The target is heat shock protein STI from Triticinae, possibly a single domain of it: MEIKQLEDDNFVKERVSDLKRQADEAFKKQGYLNASVLYTQALKMDNFDAKLLSNRSLCWLRMGDGQRAFDDAAKCKRLRPKWAKAHYRQGAALMFMKEYMLRIPHSRVV

The starting binder is a nanobody: DVQLVESGGGLVQPGGSLRLSCAASESISSKDIMAWYRQGPGEQRELVAVILDDGSRVYADSVKGRFTISRDNAKNMVYLLMSNLRPEDTAVYYCNRNLQEPWGQGTQVTVSS

The site is mostly helical, with a hydrophobic patch formed by the target's Leu33, Val37, Leu38 and Trp60, and polar groups from its Arg15, Thr40, Gln41, Lys44, Asp65 and Arg68. Every structure and outcome here is a model's prediction, untested by experiment. Numbering runs sequentially along each chain, without an antibody scheme. All edits are in the binder, and each mutant is compared with the parent, the best design up to that point.

Assume L52I is introduced in CDR2. Is binding predicted to drop? Yes, steeply. Leu52 rests against the target's Trp60, whereas the isoleucine mutant cannot be placed reliably on the target. The two side chains are equal in size, so the likely problem is shape: isoleucine branches closer to the backbone.

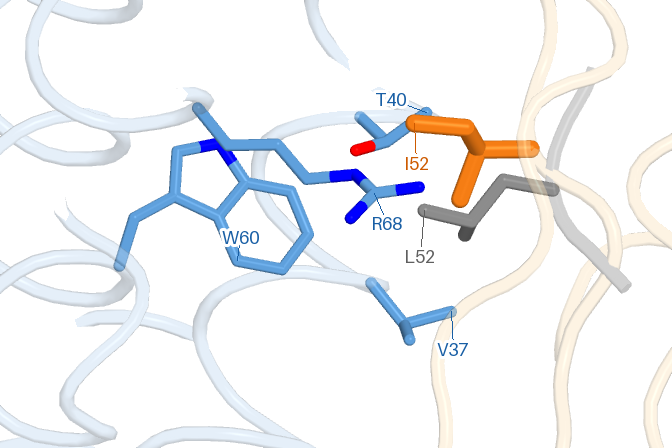
L52I near the target's Val37, Thr40, Trp60 and Arg68, with the old side chain gray, the new one orange and target residues blue. In every panel, a dashed line is a polar contact in that particular model; the description keeps to bonds found in a majority of the models.

True or false: S56Y, in CDR2, binds less tightly than the parent. False; it is predicted to bind more tightly. Ser56 offers a hydrogen bond to the target's Arg68. Tyrosine instead lies against Arg68 and Trp60 and hydrogen-bonds to Asp65, while the binder's Leu52 gains contact with target Thr40. A ring tipped with a hydroxyl seems to suit this mix of flat and polar surfaces. S56Y becomes the parent.

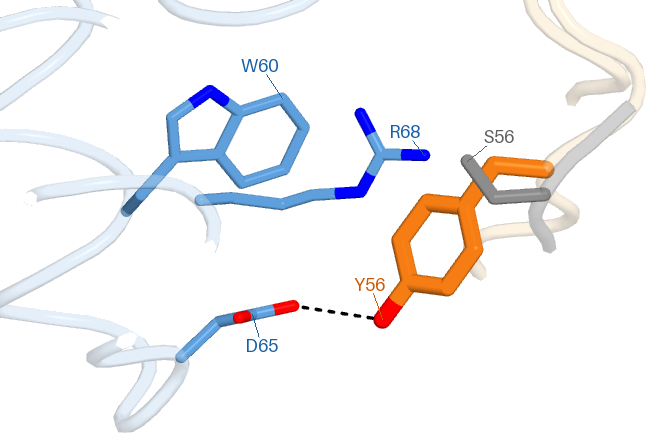
S56Y with the target's Trp60, Asp65 and Arg68.

Can I order L99S, in CDR3, without worrying about losing binding? As modelled, yes: binding holds about steady. Leu99 touches the target's Val37, Leu38 and Gln41, and its backbone hydrogen-bonds to Arg15. Serine only grazes Val37 and Gln41. The binder also loses Ile33's contact and Asn98's hydrogen bond with target Lys44, and Leu52's contact with Thr40. These losses leave the level result unexplained, and the parent keeps leucine.

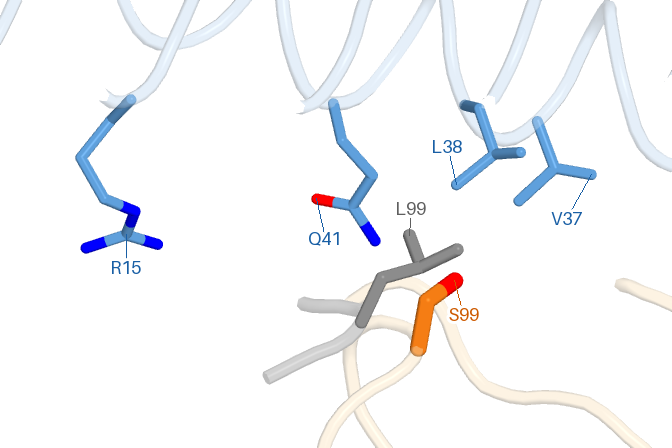
L99S with the target's Arg15, Val37, Leu38 and Gln41.

Relative to the parent, would L99H be expected to raise or lower binding? Lower it. Histidine keeps the backbone bond to the target's Arg15 and the contact with Leu38, but gives up Val37 and Gln41. Since small, polar serine is tolerated, the rigid ring is a likelier cause than polarity alone.

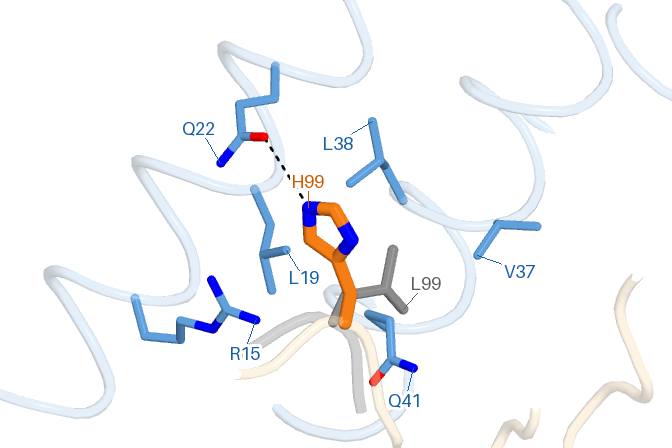
L99H with target residues including Arg15, Val37, Leu38 and Gln41.

Where does L52I land now that the parent carries Tyr56? Far below it in predicted binding. Here Leu52 meets the target's Val37, Thr40 and Trp60, and isoleucine again yields no trustworthy complex. The tyrosine nearby does not make up for the change.

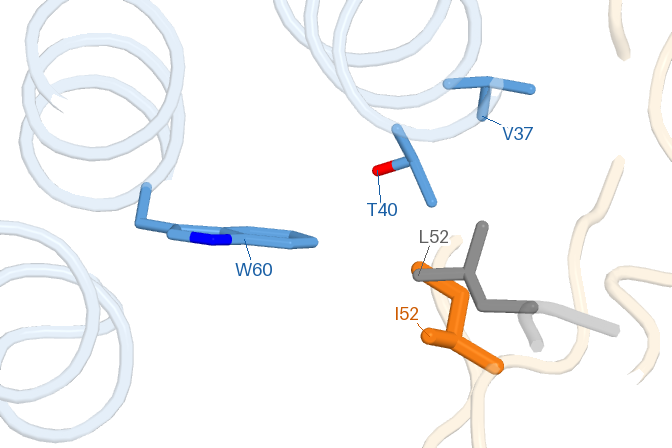
L52I with the target's Val37, Thr40 and Trp60.

Is L52R a stronger binder? No, it is predicted to be much weaker, with no dependable position on the target. Arginine brings a long, charged side chain where leucine fits against the target's Val37, Thr40 and Trp60. Both its shape and its charge are probably unsuitable for this largely nonpolar spot.

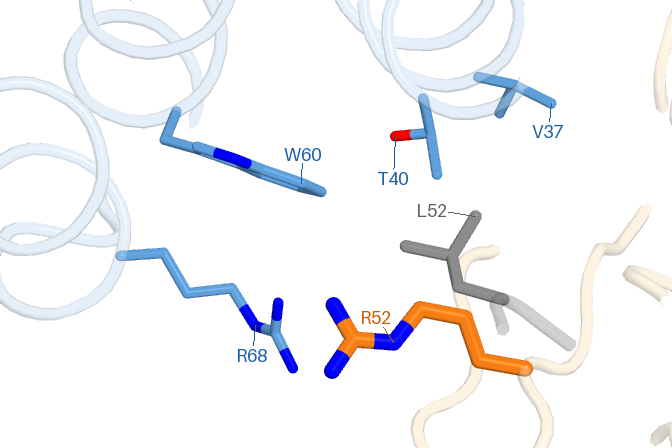
L52R, laid onto the parent's pose, with the target's Val37, Thr40, Trp60 and Arg68.

Suppose Y56N is made. Is binding predicted to fall? Yes, a long way, and the model cannot settle on a binding mode. Asparagine can form hydrogen bonds, but it presumably lacks the reach and broad face that let tyrosine engage the target's Asp65, Trp60 and Arg68 together.

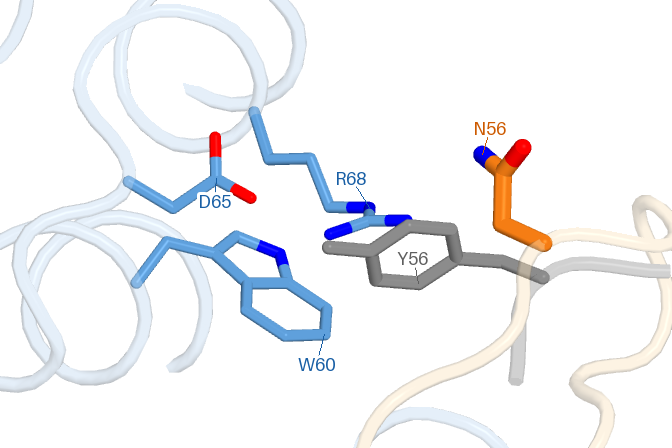
Y56N with the target's Trp60, Asp65 and Arg68.

True or false: L52V loosens the parent's hold on the target. True, and the predicted loss is large, with the complex left uncertain. Valine is hydrophobic, but it is shorter than leucine and branches early like isoleucine. It probably cannot reproduce leucine's fit against the target's Val37, Thr40 and Trp60.

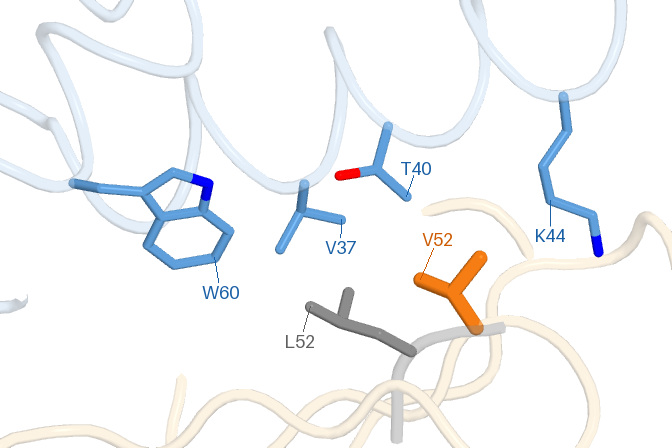
L52V with the target's Val37, Thr40, Lys44 and Trp60.

Can I order Q100N, in CDR3, and expect to keep binding? Yes, binding is predicted to improve. The edit keeps the amide and shortens the side chain by one carbon. Both residues merely brush the target's Arg15, so the contacts do not account for the gain. The parent now carries S56Y/Q100N.

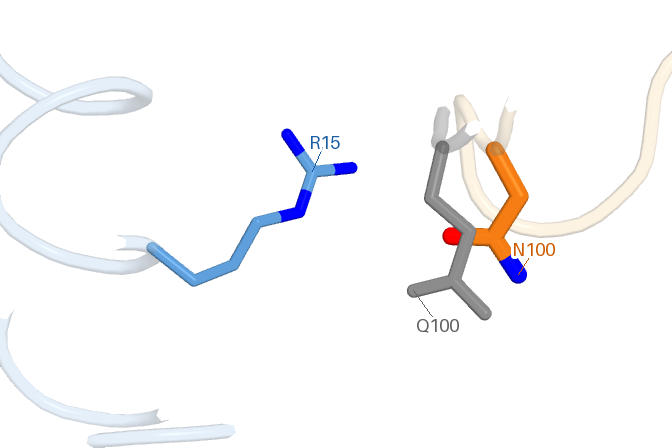
Q100N with the target's Arg15.

Would K31R, in CDR1, be expected to raise or lower binding? Neither; it stays about the same. Either residue hydrogen-bonds to the target's Lys44 through its backbone, which plausibly makes the choice between these two basic side chains unimportant. Lys31 stays.

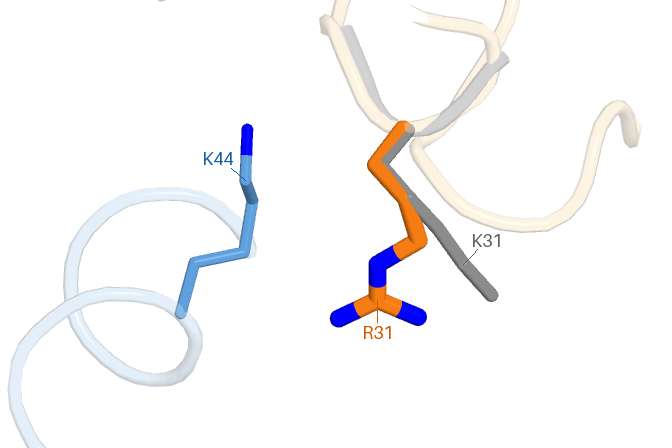
K31R with the target's Lys44.

Where does L52A stand relative to the parent? Far below it, by prediction, and without a credible docked arrangement. In this parent Leu52 contacts the target's Thr40 and Trp60, which a lone methyl group probably cannot span. Smaller, longer and differently branched replacements all fare badly, suggesting a need for leucine's particular shape.

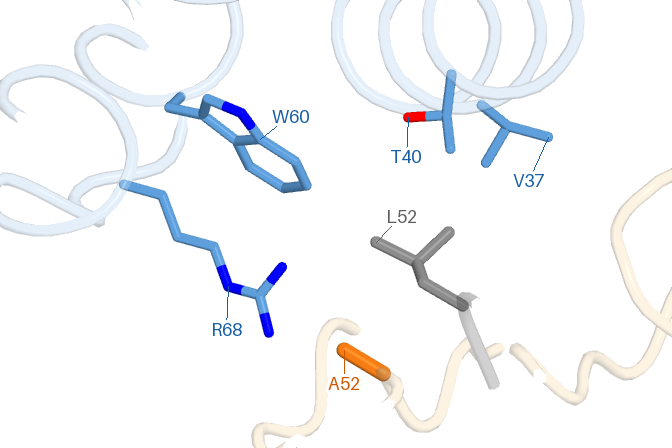
L52A with the target's Val37, Thr40, Trp60 and Arg68.

Is I33L, in CDR1, a stronger binder? No, its computed binding is about equal. Leucine covers the same target residues as isoleucine: Thr40, Gln41 and Lys44. Unlike position 52, this spot appears to accept either branching pattern. The parent retains Ile33.

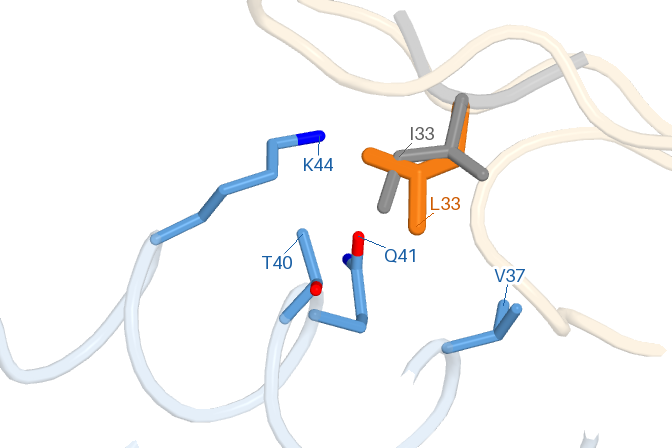
I33L with the target's Val37, Thr40, Gln41 and Lys44.

Assume Y56A is introduced. Is binding predicted to drop? Yes. Alanine loses the hydrogen bond to the target's Asp65 and the contact with Trp60, and scarcely reaches Arg68. The binder's framework Leu47 also loses touch with target Asn34. This supports a role for tyrosine's ring and hydroxyl, though it does not explain why asparagine suffers more than alanine.

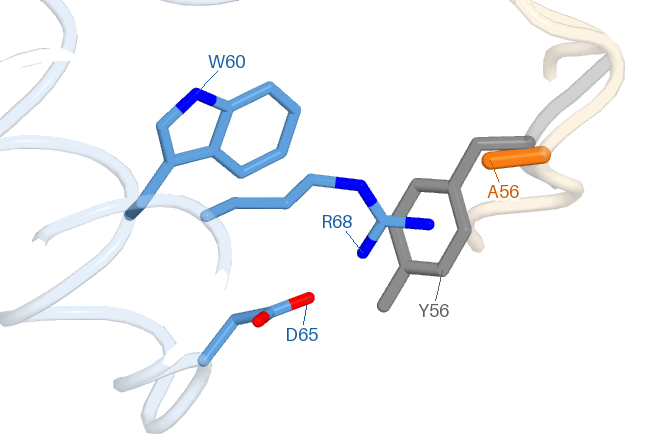
Y56A with the target's Trp60, Asp65 and Arg68.

True or false: D54E, in CDR2, binds less tightly than the parent. True, according to the prediction. Asp54 forms a salt bridge with the target's Arg68, while glutamate makes no lasting contact with the target. The charge is unchanged, so the extra carbon probably misplaces the carboxylate. A contact gained between the binder's Leu52 and target Val37 does not compensate.

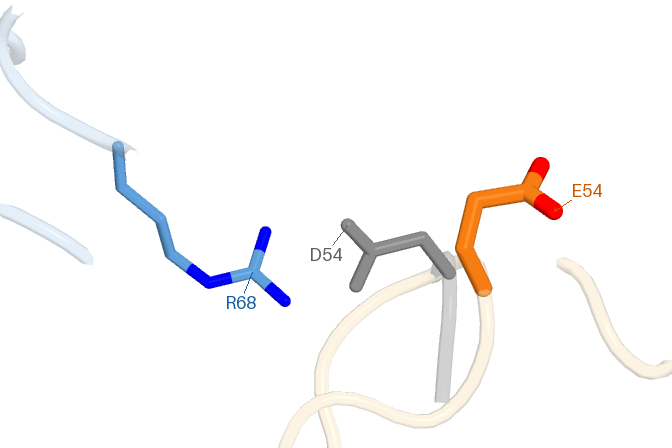
D54E with the target's Arg68.

Can I order D53P, in CDR2, without risking binding? No, binding is expected to decline. Asp53 lies against the target's Lys44, and proline keeps that contact and adds Thr40, so the contacts alone do not explain the loss. Removing a negative charge beside the lysine may be costly, as may constraining the loop's backbone.

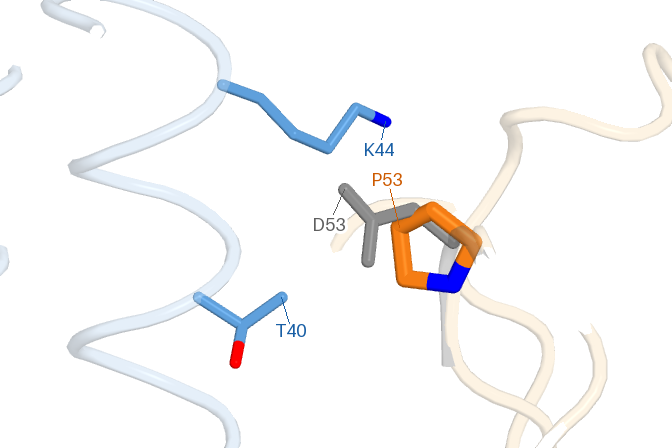
D53P with the target's Thr40 and Lys44.

Would N100S be expected to strengthen or weaken binding? Weaken it. Serine, like asparagine, only skims the target's Arg15, so the contacts again offer no reason. Asparagine outperforms both the longer glutamine and the smaller serine, which argues against a simple preference for short side chains.

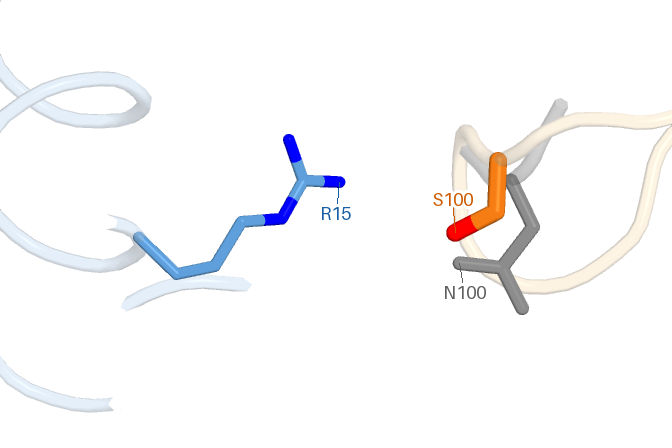
N100S with the target's Arg15.

Where does Y59L, in CDR2, land against the parent? On par in predicted binding. Tyrosine and leucine each make only glancing contact with the target's Leu33, so this side chain probably contributes little to the interface. Tyr59 is kept.

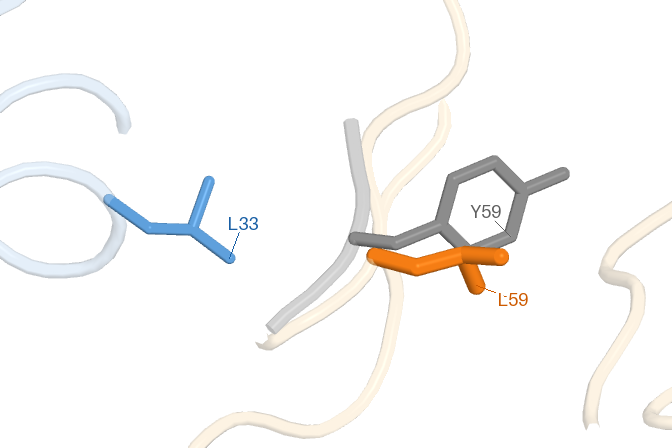
Y59L with the target's Leu33.

Is L99F a stronger binder? No, the model makes it far weaker and finds no convincing way to seat it. Phenylalanine is hydrophobic, but its ring may be too bulky for the space leucine occupies by the target's Val37, Leu38 and Gln41. Crowding would fit the series: serine is tolerated, histidine hurts, and the larger phenylalanine hurts more.

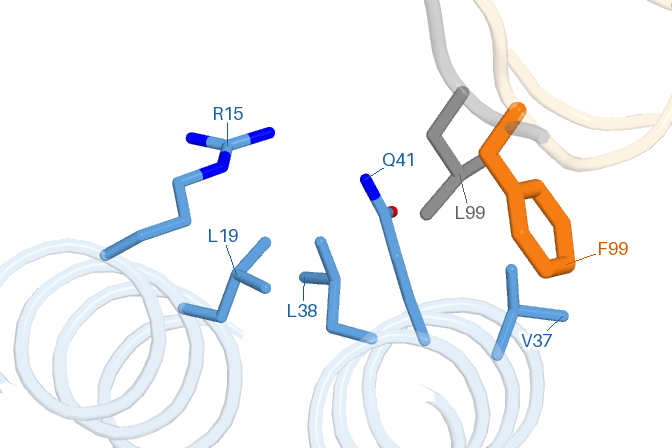
L99F with the target's Arg15, Leu19, Val37, Leu38 and Gln41.

Suppose V58L is made in CDR2. Is binding predicted to drop? No, it is predicted to rise. Both side chains sit against the target's Leu33 and Trp60. With the partners unchanged, the likely benefit is that the longer leucine fills this hydrophobic patch more snugly. V58L is carried forward.

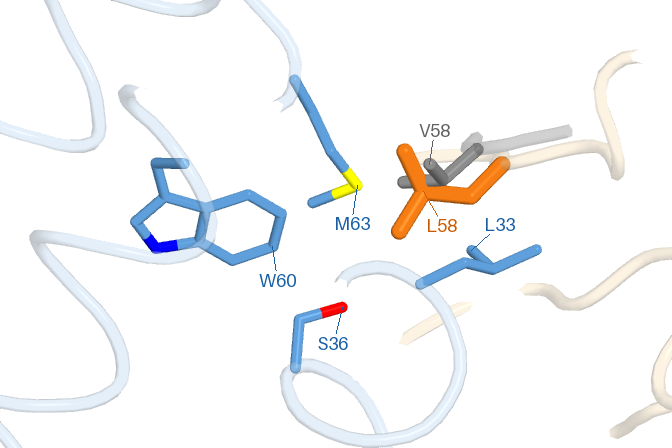
V58L with the target's Leu33, Ser36, Trp60 and Met63.

The best design overall is S56Y/V58L/Q100N, predicted to bind far better than the start, with a confidently modelled interface: DVQLVESGGGLVQPGGSLRLSCAASESISSKDIMAWYRQGPGEQRELVAVILDDGYRLYADSVKGRFTISRDNAKNMVYLLMSNLRPEDTAVYYCNRNLNEPWGQGTQVTVSS

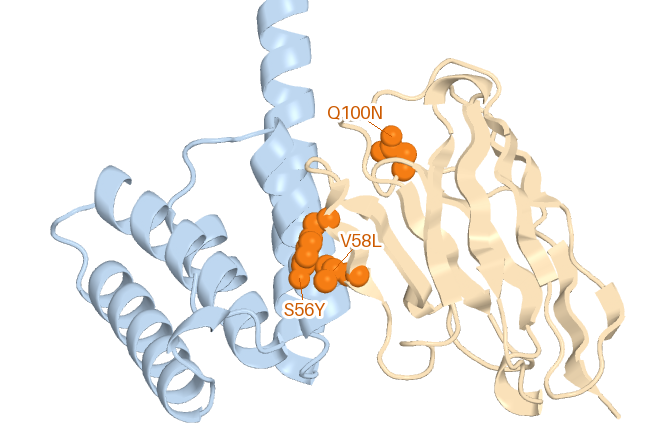
The whole final complex, with the target pale blue, the binder pale orange and the side chains that differ from the start as orange spheres.

For this target, the predictions favor a closely fitted hydrophobic center supplied largely by CDR2. Leucine at binder position 52 and leucine at 58 meet the target's Trp60, with Leu58 also covering Leu33, while the binder's Leu47 and Val50 cover target Val37. Beside this center, the predictions favor tyrosine at 56, which in the final model lies against target Arg68 and hydrogen-bonds to Asp65, and aspartate at 54 for the salt bridge to Arg68.

Around the target's Lys44, the favored design keeps Asp53, an aliphatic side chain at 33, and hydrogen bonds from Asn98 and the backbone of residue 31. In CDR3, position 99 accepts leucine or serine, and position 100 prefers asparagine, which hydrogen-bonds to target Arg15 in the final model. Positions 31, 33 and 59 tolerate the swaps tried. The predictions argue against replacing Leu52 even with a close relative, shrinking Tyr56, lengthening Asp54, or placing proline at 53, a ring at 99 or serine at 100.